# Mutating a nanobody against a zinc-specific metallo-regulatory protein

The target is a zinc-specific metallo-regulatory protein from Bacillota.

Target sequence: MEDINSILSKVGLKCTKQRISVMQVLSDADAPLTVENIYDKVDGMSLSTVYRIAEKLCEKGIVSKHTIQDSDKFYYELINGEHRHYAICLGCKEMRYVDICPVHSPHIDNFTVTGHKLEIYGYCDKCQKKRDTKTN

The site combines a hydrophobic patch, formed by the N-terminal helices and a nearby strand, with an adjoining surface of more polar loops.

Starting nanobody: QVQLQESGGGLVQPGGSLRLSCAASGSTISDKTVGWYRQAPGKQREPVAISRIFGRTKYAEPVKGRFTISRDNAQNKVYLQMNSLKPEDTAVYYCWLFRLLGSTSSWGQGTQVTVSS

Folding the sequences together gives this model.
Amino acid sequence: MEDINSILSKVGLKCTKQRISVMQVLSDADAPLTVENIYDKVDGMSLSTVYRIAEKLCEKGIVSKHTIQDSDKFYYELINGEHRHYAICLGCKEMRYVDICPVHSPHIDNFTVTGHKLEIYGYCDKCQKKRDTKTN
Amino acid sequence: QVQLQESGGGLVQPGGSLRLSCAASGSTISDKTVGWYRQAPGKQREPVAISRIFGRTKYAEPVKGRFTISRDNAQNKVYLQMNSLKPEDTAVYYCWLFRLLGSTSSWGQGTQVTVSS
């Protein structure tokens, strides 16, 4: 709580109850979250208010926003400086962190590499069970 | 400029313990994400323990229950207590600090930990 207030103040944002709530949900998450995911975990906020707060936090460099192919949803997470990739369930569209980066530093002539993207797709156990029962 | 100086590495027998220390200058650690990475010969540098400014402290799976990251904000130091050491823990251990404003990582020079069989 104290650390959240300090960071908000440092980027010039008032430490409102609503901003602290969104920050707390993101800090407790085990994966990037959609606006709907955040909304389900906060009280007294509309979806539009959650979206506006998440976007402002992105503007201030506290939160990063991700898009993935074949999804019209934005996923948000706190910036921690960790190099991370994500797996996406094609059934429920939930993301999960992938702890290992399989990309080694590529050499490219006359080019400074600053990053890469890796998208991994599949099905979580719950969604895979649904697929398995449909084969009958 | 942020400078990180590791110490406390060395040679230890399997089952032994070491405590790594990292002294930071040029930045306070109290409002930063800090951590320890390691690199064994022929392997990529990998995270070991990360103390986040938000959320839970994270440990790599092979070290859970054996390693503990901690801070001393007054002395501006980060520690890694390593217990029940195994030969596979042999690596150079690096202190890491992330500054959110500017999105900047800083690294120490590393300290060698060797667990002899």

Every structure here is computed, and every judgement of binding rests on prediction rather than measurement. Numbering runs sequentially along each chain, without an antibody scheme.

At the start, the nanobody's CDR2 spans the hydrophobic patch and the target's N80–R84 loop, while CDR3 lies against target I62 and I79–E82. CDR1 reaches target K10, and framework Q44 hydrogen-bonds to target H104. Each design is made from, and compared with, the best so far, which I call the working design.

## D31G, F54V and G55V

With D31G in CDR1 and F54V and G55V in CDR2, the modelled interface deteriorates sharply. D31 had formed a salt bridge with target K10, F54 had rested against target I4, I7, M23 and L78, and G55 had grazed target S27. The mutant has no reliable pose. Valine may underfill the hydrophobic patch, but the three effects cannot be separated.

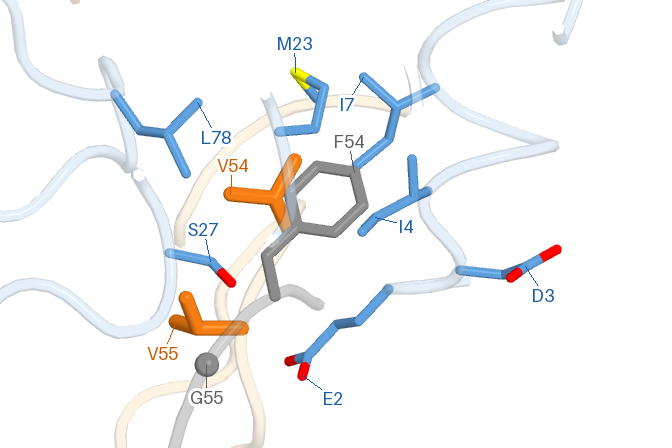
F54V and G55V, with old side chains in gray, new ones in orange, and target residues including I4, I7, M23 and S27 in blue. Each close-up shows one of several predicted models, with close polar atoms joined by dashes; some don't hold up in repeat predictions, and the text doesn't count them.

## D31T and F98Y

Pairing D31T with F98Y in CDR3 makes binding less likely, by the model. F98 had lain against target I79, N80 and G81, where an added hydroxyl might lack room or a partner. That is conjecture, since the pose is uncertain and position 31 also changes.

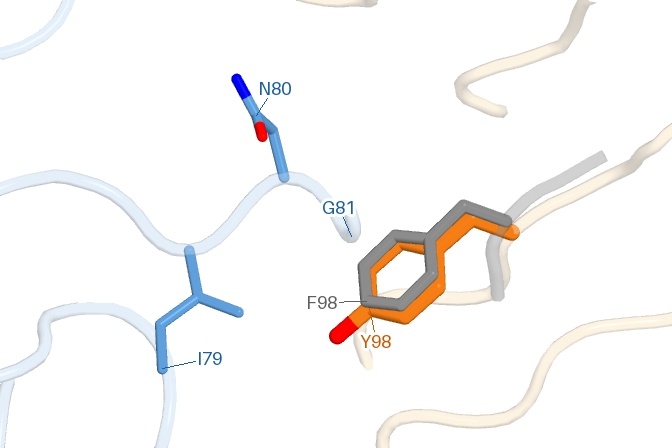
F98Y beside target I79, N80 and G81.

## L100M

L100M in CDR3 leaves the modelled interface essentially unchanged. Leucine touches target I62 and I79, whereas methionine keeps only I62. Elsewhere, binder L101 gains contact with target K10, and Q44 loses its hydrogen bond to target H104. These shifts may offset one another, and the working design keeps leucine.

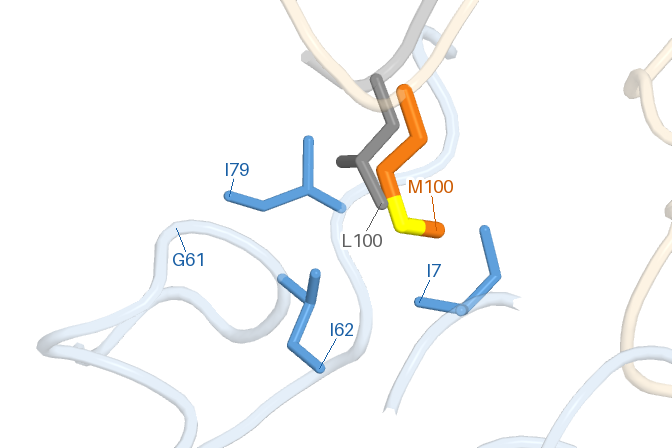
L100M among target I7, G61, I62 and I79.

## G55A

The modelled interface deteriorates with G55A alone. Glycine only brushes target S27, yet adding a methyl leaves the nanobody without a dependable placement. So light a contact explains little; perhaps CDR2 needs glycine's backbone freedom, or space is tight.

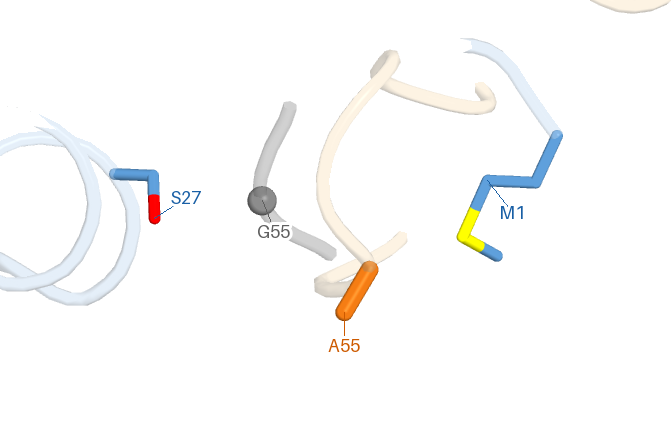
G55A near target M1 and S27.

## D31L, I50T and F98W

This design combines D31L, I50T in CDR2 and F98W, and is far less likely to bind, by the model. I50 had packed against target E82, and threonine offers less nonpolar surface, while tryptophan may crowd target I79–G81. Without a trustworthy pose, I cannot blame any one mutation.

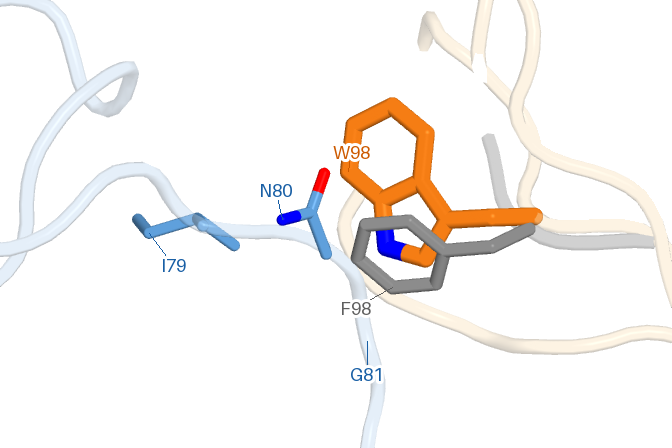
F98W overlaid on the working design's pose, with target I79, N80 and G81.

## F54Y and G55M

Making F54Y and G55M together in CDR2 causes a large deterioration in the modelled interface, and no clear binding mode emerges. Tyrosine would bring a hydroxyl toward the target's hydrophobic patch. Given the result with alanine at 55, though, methionine could account for much of the loss.

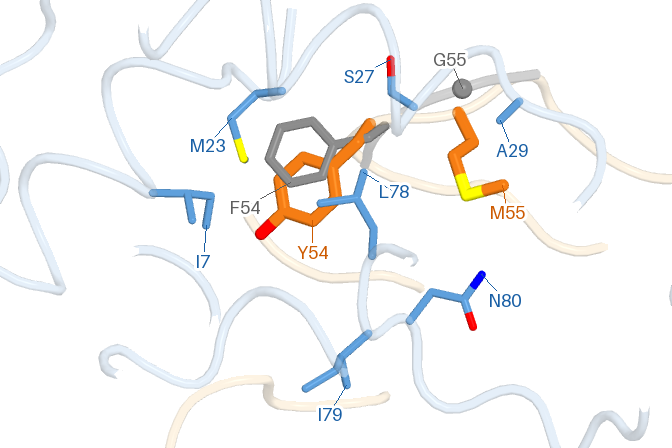
F54Y and G55M with target I7, M23, S27 and L78.

## R52K

R52K in CDR2 lowers the predicted likelihood of binding. Arginine lies against target N80 and forms a salt bridge with E82, despite the nearby positive charge of target R84. Lysine preserves the charge but gives no settled pose, suggesting that arginine's reach or flat guanidinium group matters.

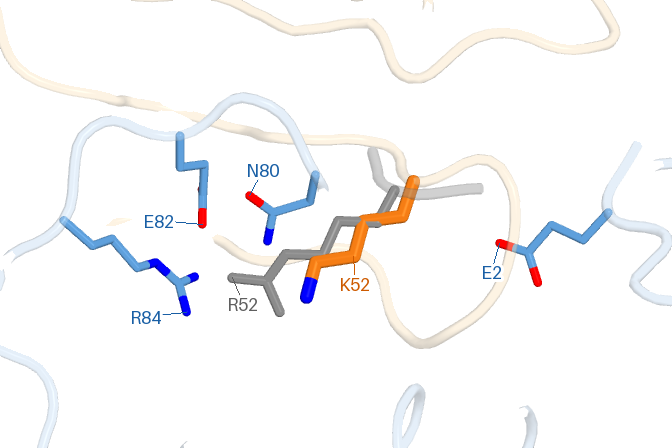
R52K beside target N80, E82 and R84.

## D31P, I50M and R52H

With D31P, I50M and R52H, the modelled interface deteriorates. The original residues contact target K10, N80 and E82; their replacements cannot be placed reliably. Histidine is shorter than arginine and mostly neutral, so it may serve E82 poorly, although proline or methionine could contribute.

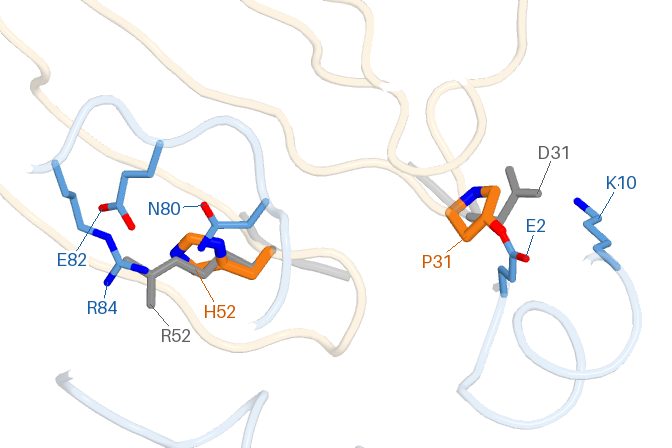
R52H and D31P with target K10, N80, E82 and R84.

## D31A

D31A on its own improves the modelled interface and enters the working design. The salt bridge to target K10 disappears, and alanine merely skims target D3. The gains lie elsewhere: binder T33 now packs against and hydrogen-bonds to target N80, and F54 reaches target I62.

An exposed salt bridge often contributes little, and a small neutral residue may let the loops settle better. Losing that bridge therefore seems insufficient to explain the earlier losses involving position 31.

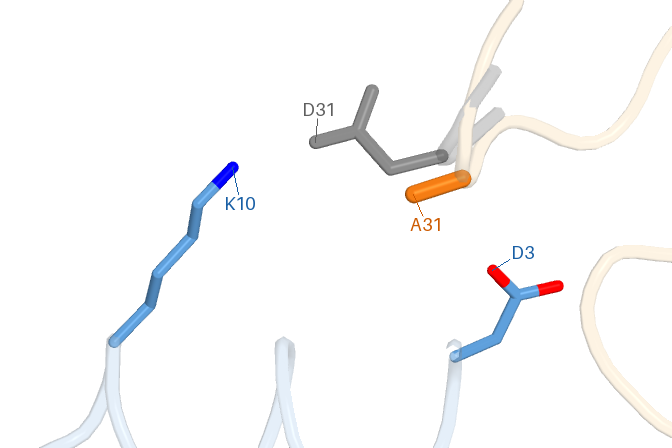
D31A with target D3 and K10.

## K58S

On the new D31A background, K58S in CDR2 makes binding much less likely, by the model. Lysine had formed a salt bridge with target D99. Serine has neither its length nor its charge, and the pose becomes uncertain, so I infer that a long, positive side chain helps here.

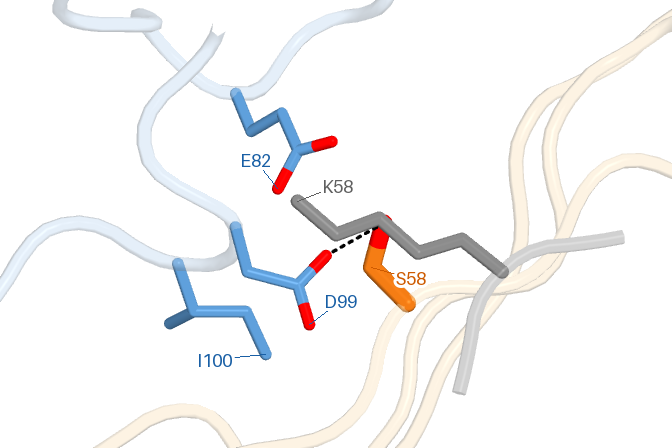
K58S near target E82, D99 and I100.

## W96F and L100T

The CDR3 mutations W96F and L100T greatly worsen the modelled interface. W96 had covered target G81 and E82, while L100 in the working design meets target I7, I62 and I79. A smaller ring and a polar threonine could both erode packing, but there is no firm pose to check.

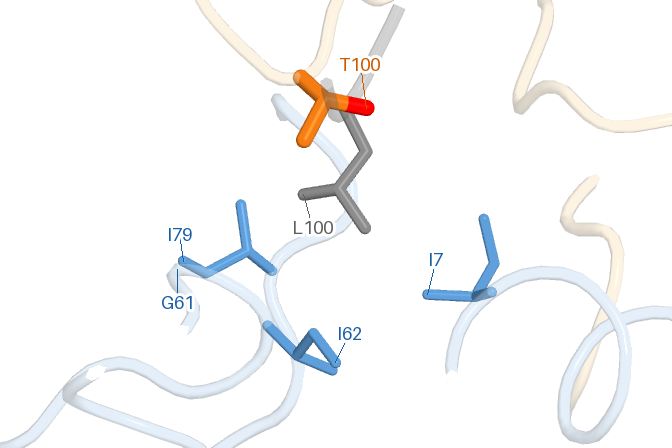
L100T superimposed on the working design's pose, with target I7, I62 and I79.

## F54V and K58N

By the model, a design carrying F54V and K58N is far less likely to bind. Valine lacks the ring that spans the target's hydrophobic patch, and asparagine cannot form the salt bridge to target D99. Either could explain why the nanobody finds no convincing position.

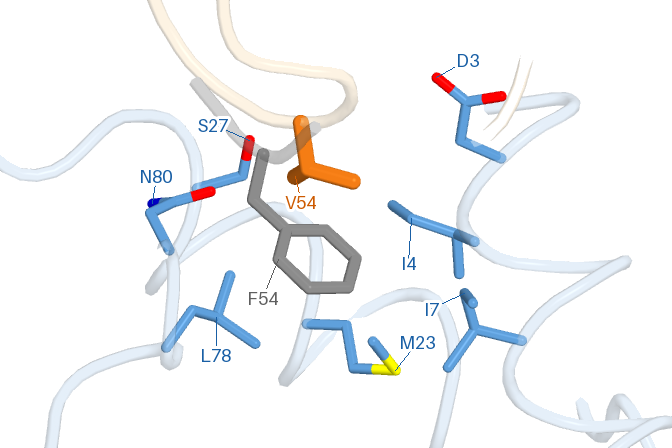
F54V laid onto the working design's pose, among target I4, I7, M23 and L78.

## I53V, F54R and L100I

The modelled interface deteriorates severely with I53V, F54R and L100I. In CDR2, I53 had touched target D3 and I7 and, like F54, made a backbone hydrogen bond to target N80. Putting arginine's charge into the hydrophobic patch is my main suspect, though the pose is unresolved and both aliphatic changes also alter shape.

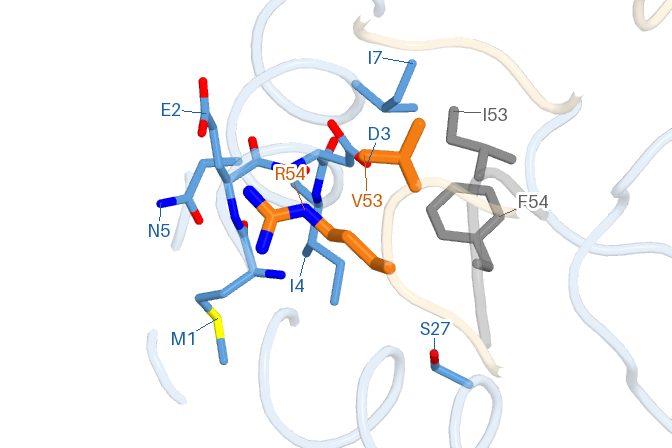
F54R and I53V overlaid on the working design's pose, near target D3, I4 and I7.

## T33Y, G55F and L101W

T33Y, G55F and L101W put an aromatic residue in each CDR, and predicted binding becomes far less likely. T33 had hydrogen-bonded to target N80, the G55 backbone to target S27, and L101 had leaned on target K10. The rings may crowd these contacts, although the model cannot place them with confidence.

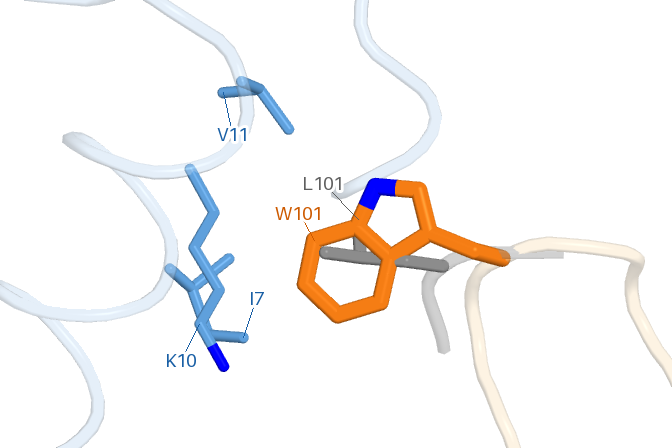
L101W superimposed on the working design's pose, beside target I7, K10 and V11.

## T33P, R52W and G55S

With T33P, R52W and G55S, the modelled interface deteriorates greatly. Proline removes the hydroxyl and backbone NH beside target N80, tryptophan removes the charge facing target E82, and serine restricts the backbone at 55. No reliable pose remains, and any of the three could be responsible.

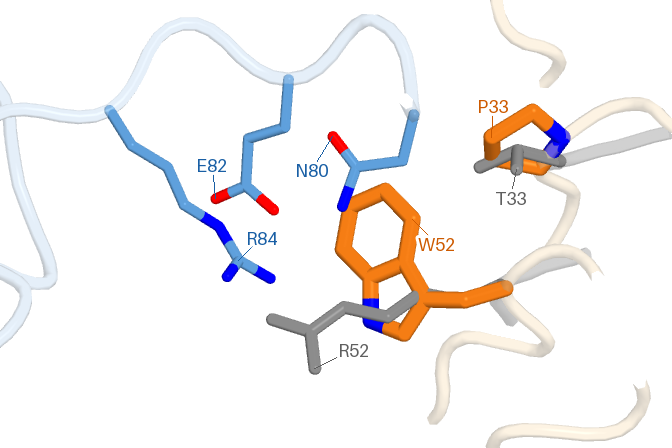
R52W and T33P with target N80, E82 and R84.

## T33S and S103K

Combining T33S in CDR1 with S103K in CDR3 makes binding more likely, by the model, and both join D31A in the working design. S33 keeps the hydrogen bond to the backbone of target N80 while giving up threonine's other contacts there. S103 had no consistent partner, whereas lysine reaches target G61. The added reach may help, but neither mutation is tested alone.

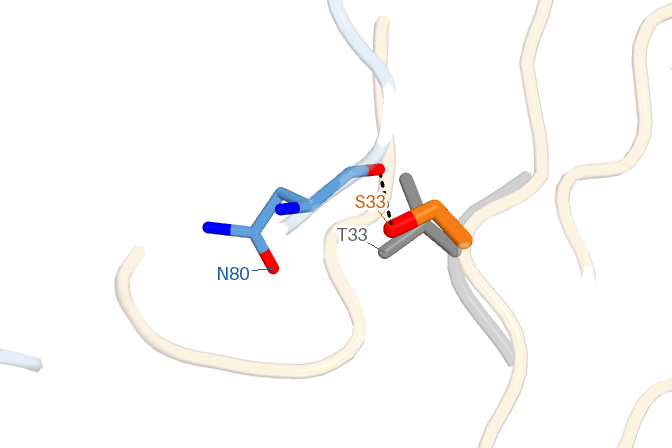
T33S beside target N80.

## T57P, K58R and R99D

The modelled interface improves with T57P and K58R in CDR2 and R99D in CDR3, and all three are kept. Position 58 changes partners: lysine had paired with target D99, whereas arginine forms a salt bridge with target E82 and packs against both E82 and the like-charged R84.

Binder positions 57 and 99 make no steady target contact before or after. They might act through loop shape or overall charge, so arginine cannot take sole credit.

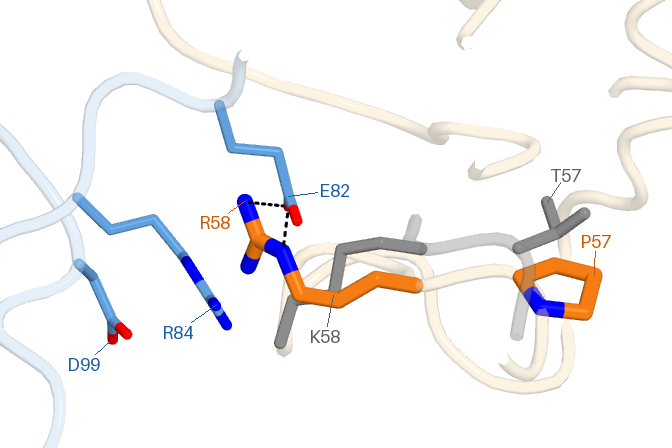
K58R and T57P with target E82, R84 and D99.

## The design with D31A, T33S, T57P, K58R, R99D and S103K

This is the best design overall, and by the model it is far more likely to bind than the starting nanobody.

Final sequence: QVQLQESGGGLVQPGGSLRLSCAASGSTISAKSVGWYRQAPGKQREPVAISRIFGRPRYAEPVKGRFTISRDNAQNKVYLQMNSLKPEDTAVYYCWLFDLLGKTSSWGQGTQVTVSS

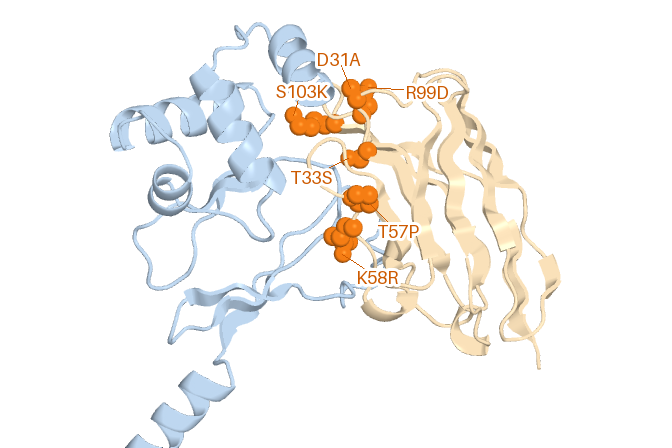
The final complex, with the target in pale blue, the binder in pale orange, and side chains that differ from the start as orange spheres.

## What this target wants from a binder

The predictions favor a nonpolar ring at binder position 54, where phenylalanine covers target I4, I7, M23, I62 and L78. Around it, W96 and F98 lie along target I79–G81, L100 meets target I7 and I79, and I50 meets target E82. Evidence for these residues comes mostly from combined mutations, although methionine alone is tolerated at 100.

Target N80 is the polar hub of the modelled interface, hydrogen-bonding with S33 and through backbone contacts at binder positions 53 and 54. A small hydroxyl side chain suits 33. Near target E82, the predictions favor arginine at 52 and a long, positive residue at 58; in the final design R58 holds the salt bridge while R52 packs alongside. At the edges they favor alanine over aspartate at 31 and accommodate lysine at 103, which ends up hydrogen-bonded to the backbone of target G61.

The clearest changes to avoid, by the model, are adding a side chain at 55, swapping R52 even for lysine, and making 58 short and neutral. More tentatively, the predictions disfavor a smaller or more polar residue at 54 and a larger ring at 98.